The target is peptide-methionine (S)-S-oxide reductase from Kickxellaceae, possibly a single domain of it.

Target sequence: MSAARDLSIPAVIQATRPDTELATFAAGCFWSVELVFQRKDGVLQTQVGYTGGNKAEPTYKEVCAGSTGHAEAVRMEFVPKDISYSTLLTAFWNKHNPTQGDRQGNDRGSQYRSAIFYHTEDQRKQAEASKLKVQEDYENPITTEILPAGTFYPAEAYHQRYLEKGGQCASKGCEDNIRCYG

Starting minibinder: QFKLTKEVLDGLYEHRLLPLGATREEFDAFVERVKKYQKNPEKFDKEVEKFREFMYKRKEEEEKKKSQ

Computed backbone of the complex, before any changes:
Amino acid sequence: MSAARDLSIPAVIQATRPDTELATFAAGCFWSVELVFQRKDGVLQTQVGYTGGNKAEPTYKEVCAGSTGHAEAVRMEFVPKDISYSTLLTAFWNKHNPTQGDRQGNDRGSQYRSAIFYHTEDQRKQAEASKLKVQEDYENPITTEILPAGTFYPAEAYHQRYLEKGGQCASKGCEDNIRCYG
Amino acid sequence: QFKLTKEVLDGLYEHRLLPLGATREEFDAFVERVKKYQKNPEKFDKEVEKFREFMYKRKEEEEKKKSQ
């Protein structure tokens, strides 16, 4: 029976407390990116989805076709007193190769591009400063876009916490290798 | 714990193989060949990467022939 895949679209996550902020990053396939942030103490919740493009309410199929302009992205709620945005940026930069333009490794397409979608002016300033600093580690130009966060379209429920549901450790502080294929 | 559930396999196909032009039949045959590695996740992942590289190269060759 192959109909077990949950295609429902969850409600977009919002800040649940006045002392939290949202952050949104695109760094290639959002399965492994979500797990990185699920493991961070101070990140209260995560959600994978699509953002940065022109089509409202895109389906996964439409995003994969490359016509929507959306990136695969992870949205998260975090407690700045427990984990700084700068620490989240460090995890973001360490997760991927930010010089590859419209791909990440063997995942080809603009949906896999590197991007930071900032939610506050302070986030923008920190993102831009971190990009300048991280550029020192690369001979090729960093192609990461730094853009204001726009509408975030959650991916189908099937995609949420995908690697965790496949058995990989999502406990806070977990340092197991992340396995990208499930 | 590493698990090859129906959900994991369907997601792997749709998210990682279909965009490279793999048919479901090709993917199912691949899974049959490599399910013996389900207790060796590093070996399984290496086999997935080889399959993706093959599909990617095939897709590139098909695009070149179309542009002749």

All structures and binding outcomes here are computational estimates, and none has been measured.

The first step swaps K to I at position 3, in the binder's opening loop, where K3 makes a backbone-to-backbone hydrogen bond with target G166. The swap is predicted to be neutral, so the starting design remains the reference, the best design so far. I3 has no steady target contact, which suggests that the bond matters little in this setting.

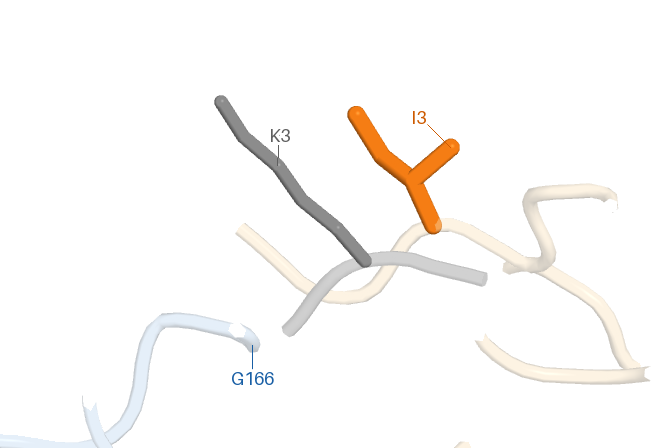
K to I at position 3 near target G166, with the old side chain gray, the new one orange and the target's residues blue. The close-ups each come from a single predicted structure, whose polar contacts are dashed; the text follows the consensus of the predictions, so the two can differ.

Next come two swaps in helix 1, K to E at position 6 and R to K at position 16. K6 has no steady contact, while R16 lies against target C29, W31 and Y181, forms a salt bridge with D107 and hydrogen-bonds to the C180 backbone. Predicted affinity is higher, and both swaps enter the reference. K16 keeps all of this but the C180 bond, and E6 grazes target A4. Lysine apparently supplies enough charge for D107, but neither swap can be credited alone.

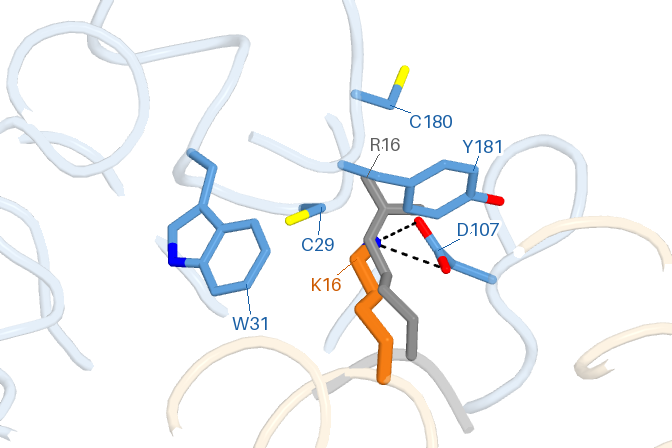
R to K at position 16, with target C29, W31, D107, C180 and Y181.

The following step combines E to K at position 6, giving up the light touch on target A4, with R to Q at position 52. From helix 3, R52 forms a salt bridge with target D107 and hydrogen bonds with Y181 and the N106 backbone. The pair is predicted to be deleterious and is dropped. The model cannot place this binder reliably, so there are no new contacts to interpret.

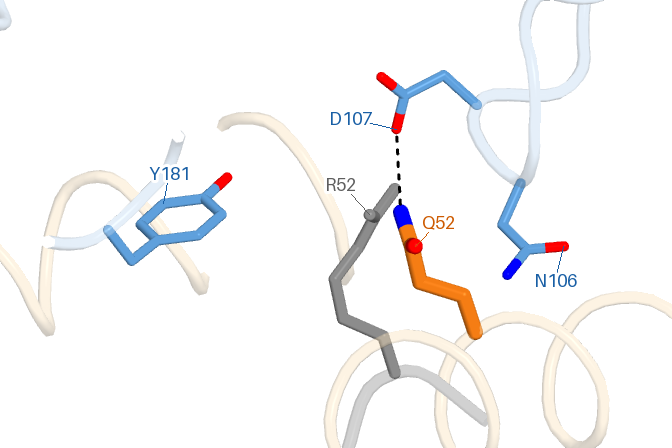
R to Q at position 52, with target N106, D107 and Y181.

R to Q at position 52 is then made alone, changing the same partner of target N106, D107 and Y181. This design is also predicted to bind worse than the reference. Q52 still hydrogen-bonds to D107 and Y181, but a neutral amide cannot form the salt bridge, and binder E49 loses its contacts with N106 and Y181. The site probably needs arginine's charge and reach.

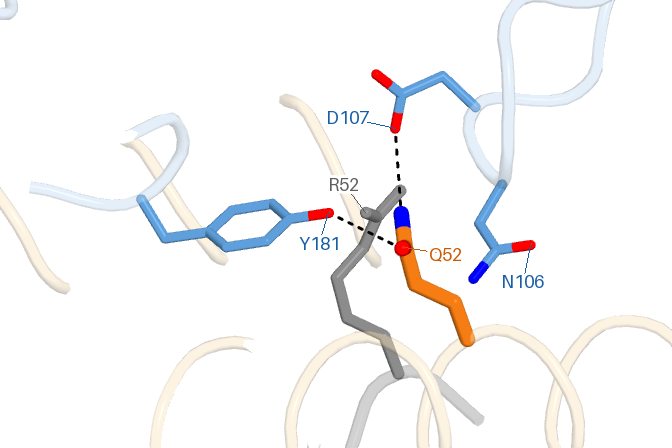
R to Q at position 52 as a single swap, beside target N106, D107 and Y181.

Now E to I at position 7 accompanies P to S at position 41. In the reference, E7 rests on target Y158 and pairs with K165, and P41, in helix 3, touches R179. The result is a predicted loss, and neither is kept. S41 still meets R179, whereas I7 holds only a backbone hydrogen bond to Y162. The missing salt bridge is a plausible cause, though replacing a rigid proline could also contribute.

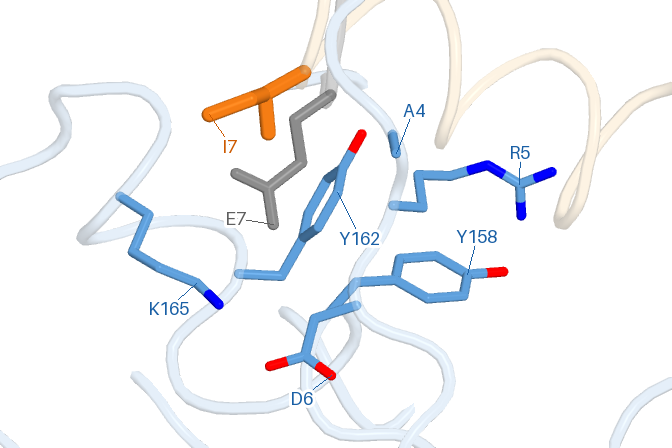
E to I at position 7, with target residues including Y158, Y162 and K165.

Another step pairs H to F at position 15 with E to Y at position 49. H15 sits among target F30, W31, Y60 and H159 and hydrogen-bonds to E72, while E49 bonds to N106 and Y181. By the model, the variant is less likely to bind, and the reference stands. F15 finds aromatic neighbors but has no polar ring atoms to offer E72, and Y49 stays with N106 but leaves Y181. Either lost interaction might be responsible.

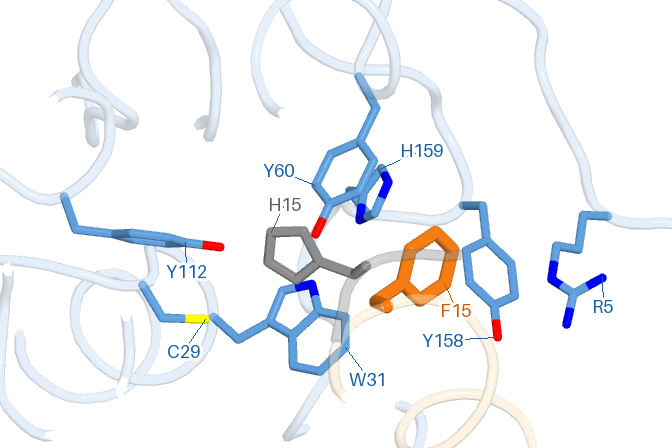
H to F at position 15, with target residues including W31, Y60, Y158 and H159.

Along helix 1, E14 forms a salt bridge with target R5, and the swap is E to H at position 14. This gives a predicted gain and becomes the reference. H14 lies against R5 and hydrogen-bonds to it, and binder P19 gains contact with target Y60. A ring beside arginine's flat end may fit better here than a formal charge pair.

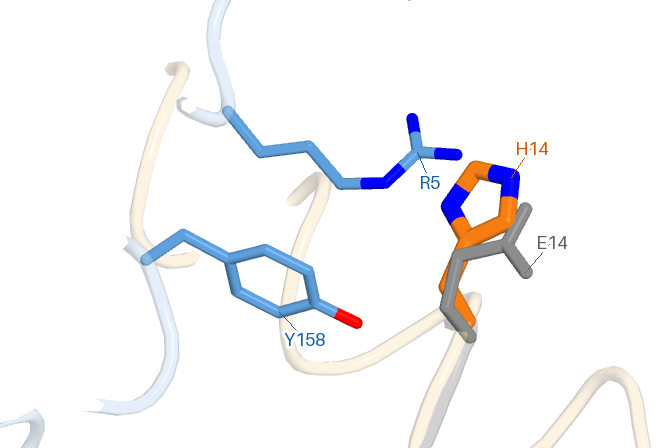
E to H at position 14, with target R5 and Y158.

K to I at position 3 returns on this reference, where K3 touches target G166 and G167 and retains its backbone bond to G166. This time predicted affinity is lower, so K3 stays. I3 touches both glycines but lacks the bond. That bond also vanished in the first step without a penalty, so the effect seems to depend on the surrounding design.

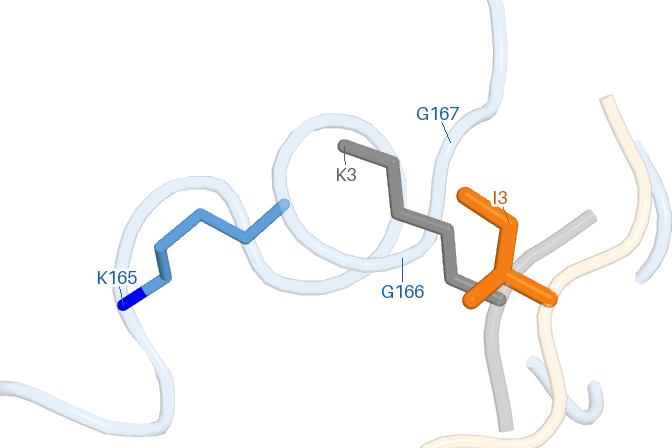
K to I at position 3, with target K165, G166 and G167.

G to A at position 11 comes with E to Y at position 53. G11, in helix 1, only brushes target W31, Y158 and Y162, and E53, in helix 3, has no steady contact. The predicted loss is large, and both are discarded. A11 presses against Y158 and Y162, Y53 finds no steady partner, and binder K3 loses its packing against target G166 and G167. Even a methyl group may crowd this spot, although the tyrosine cannot be ruled out.

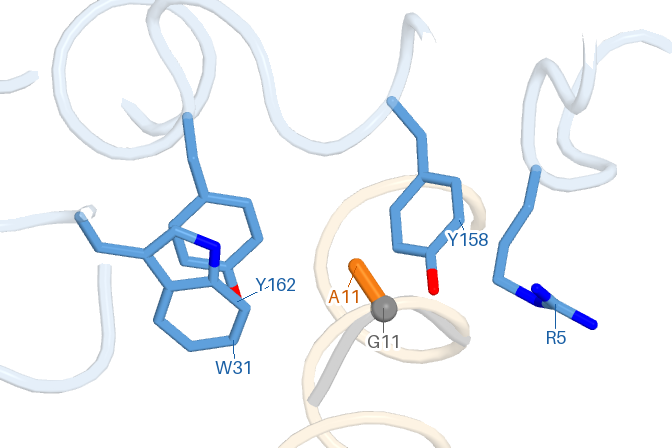
G to A at position 11, with target R5, W31, Y158 and Y162.

In the opening loop, F2 leans on target R179. Swapping F to Y at position 2 adds just a hydroxyl group. The design is predicted to bind far worse and is set aside. Y2 still leans on R179, and the contacts do not explain the drop.

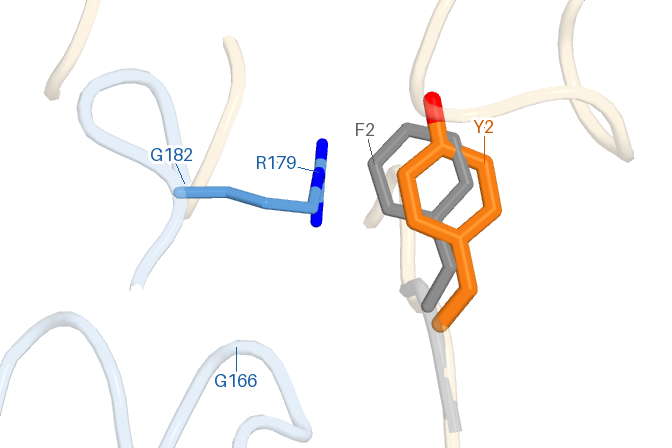
F to Y at position 2, with target G166, R179 and G182.

The next swap is V to F at position 48, where the valine in helix 3 meets target Y181. It is predicted to be deleterious, leaving the reference unchanged. F48 also meets Y181, but binder Y56 loses its hydrogen bonds to the backbone of target N106 and R108. The larger ring may nudge helix 3 out of place.

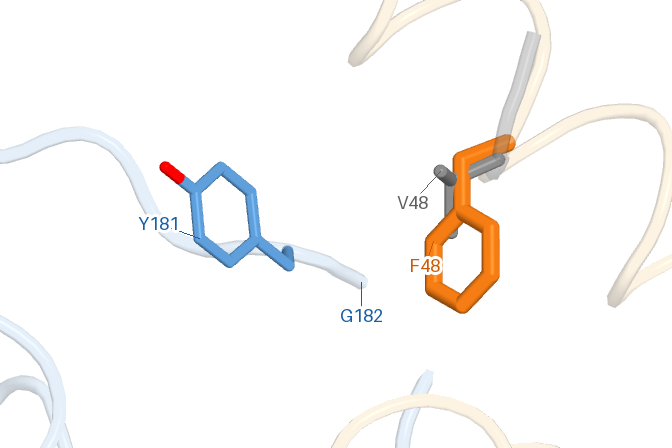
V to F at position 48, with target Y181 and G182.

V to I at position 8 changes a helix 1 residue whose only steady contact is a hydrogen bond from its backbone to target Y162. Predicted affinity is higher, and I8 is carried forward. It preserves the bond and adds side-chain contact with Y162, K165 and G166. The extra carbon probably fills space that valine leaves open.

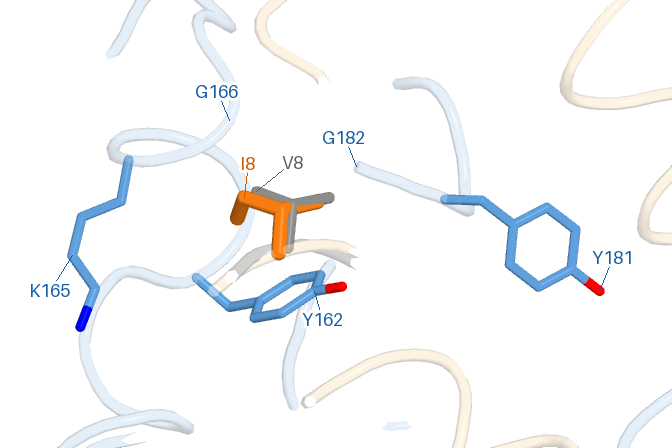
V to I at position 8, with target residues including Y162, K165 and G166.

K to D at position 3 is tried together with L to F at position 12. K3 touches and bonds to target G166, while L12, in helix 1, contacts Y181 and bonds through its backbone to Y162. This combination is much less likely to bind, by the model, and is not kept. Both new residues retain those contacts and F12 adds W31, yet binder F2 loses target R179 and binder K16 loses Y181. Added bulk may displace these neighbors, or the reversed charge may be at fault.

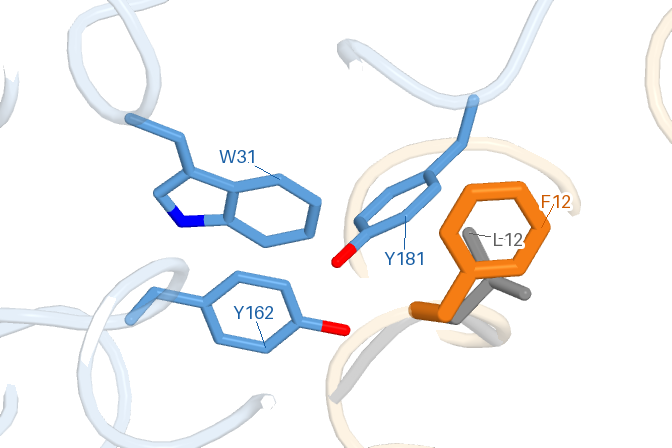
L to F at position 12, with target W31, Y162 and Y181.

Farther along helix 1, P19 nestles against target Y60 and C64. The swap of P to F at position 19 brings a large predicted loss, so proline stays. F19 touches C64 but not Y60, and binder E7 and D10 lose contacts with target A4. The compact proline ring likely fits where a projecting phenyl ring shifts the helix.

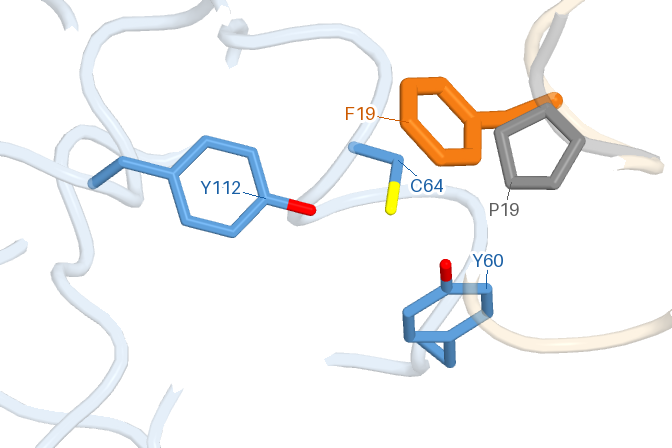
P to F at position 19, with target Y60, C64 and Y112.

Two acidic residues change next, D to Q at position 10 and D to Y at position 45. D10 forms a salt bridge with target R5 and bonds to the backbone of A4 and R5, while D45 pairs with R179 and touches Y181. Predicted affinity is far lower, and the reference holds. Q10 merely touches R5, and Y45 lies against R179 and Y181 with a new hydrogen bond to Q168. Losing both salt bridges is the likely cost, even though binder E42 now pairs with R179, but the two swaps cannot be separated.

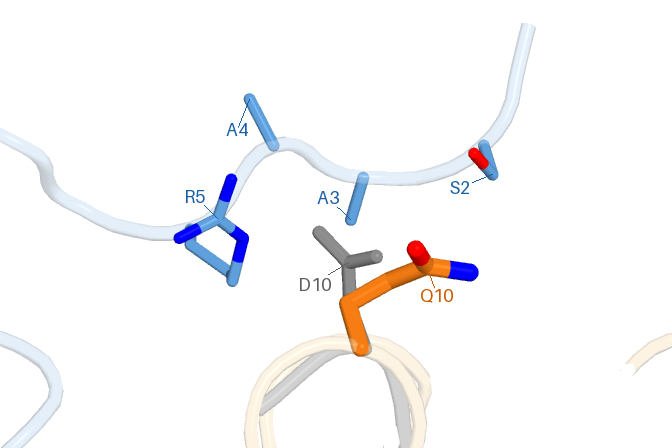
D to Q at position 10, with target S2, A3, A4 and R5.

F to P at position 2 is joined by F to Y at position 44. F2 rests on target R179, and F44, in helix 3, lightly touches R179 and Y181. Together they are predicted to be neutral, and the reference is retained. P2 makes only glancing contact, while Y44 meets Y181 and hydrogen-bonds to its backbone. A gain at one position may offset a loss at the other.

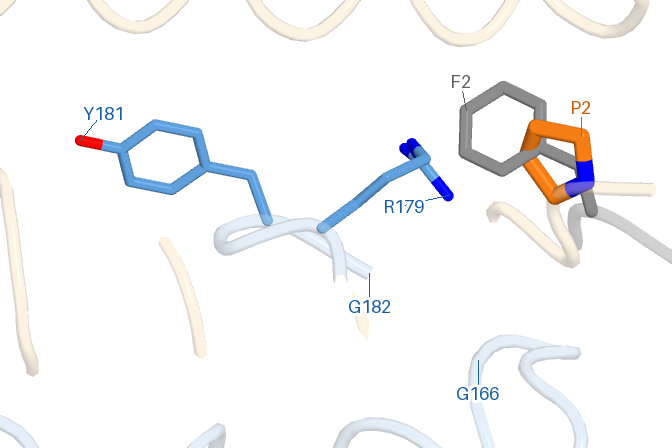
F to P at position 2, with target G166, R179, Y181 and G182.

H to N at position 15 alters the residue seated among target F30, W31, Y60 and H159, with hydrogen bonds to Y60 and E72. The variant is predicted to bind much worse, so H15 remains. N15 still touches W31 and Y60 and bonds to Y158, but loses F30, H159 and E72. Taken with the phenylalanine variant, this suggests a pocket that wants both a ring and hydrogen bonding, which histidine combines.

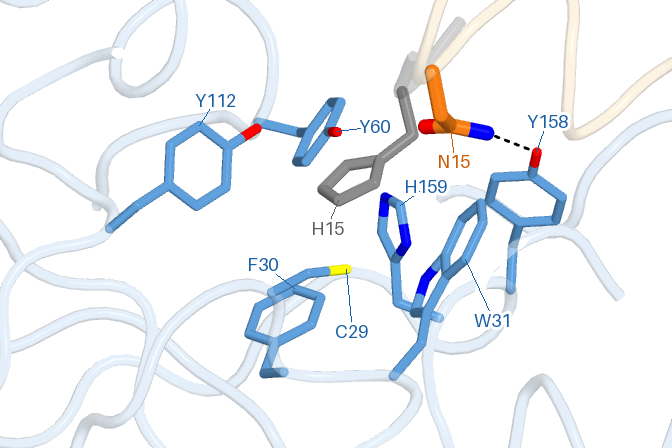
H to N at position 15, with target residues including F30, W31, Y60, Y158 and H159.

F to Y at position 2 is now combined with V to S at position 48, changing residues that touch target R179 and Y181, respectively. The pair is predicted to be beneficial and becomes the reference. Y2 contacts both R179 and Y181, and Y2 and S48 each hydrogen-bond to the Y181 backbone. Binder D45 also gains a bond to the backbone of G182, the target's last residue. Since Y2 alone gave a large predicted loss, the small serine may make room for it. However, S48 is never tested alone, and I8 has arrived in the meantime.

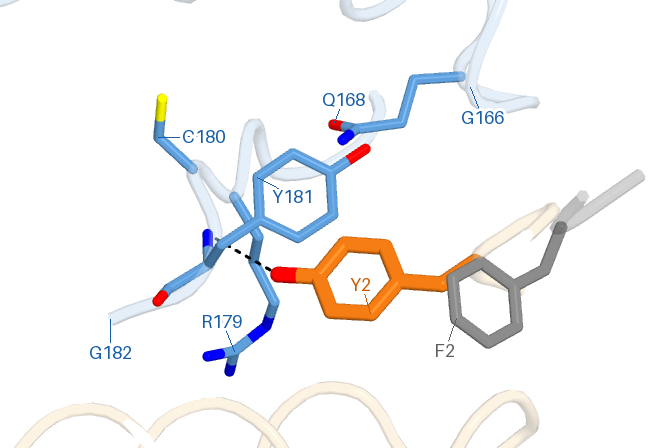
F to Y at position 2, with target residues including R179, C180, Y181 and G182.

This last reference is the best design overall and is predicted to bind far better than the start, with a confidently modelled interface. Its changed residues are Y2, E6, I8, H14, K16 and S48.

Final sequence: QYKLTEEILDGLYHHKLLPLGATREEFDAFVERVKKYQKNPEKFDKESEKFREFMYKRKEEEEKKKSQ

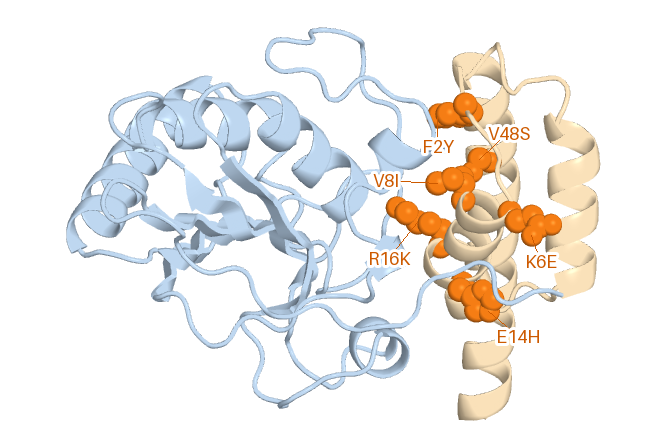
The whole final complex, with the target pale blue, the binder pale orange and the side chains that differ from the start as orange spheres.

For helix 1, the predictions favor histidine at binder position 15, in the target's aromatic pocket beside E72, and a compact proline at 19 against Y60 and C64. They also favor isoleucine at 8 against target Y162, and histidine at 14 beside R5. Around these, they favor complementary charges, most clearly binder R52 facing target D107. Binder K16 near D107, and the acids at 7, 10 and 45 facing target K165, R5 and R179, fit the same pattern, though they are tested only in paired swaps. At the target's C-terminal end, the favored arrangement is binder Y2 together with S48, both bonding to the Y181 backbone.

The predictions argue against bulky rings at binder positions 19 and 48, asparagine at 15, glutamine at 52, and tyrosine at 2 without its accompanying changes. Lysine is the safer choice at 3, and enlarging G11 or L12 looks risky, although that evidence comes only from paired swaps.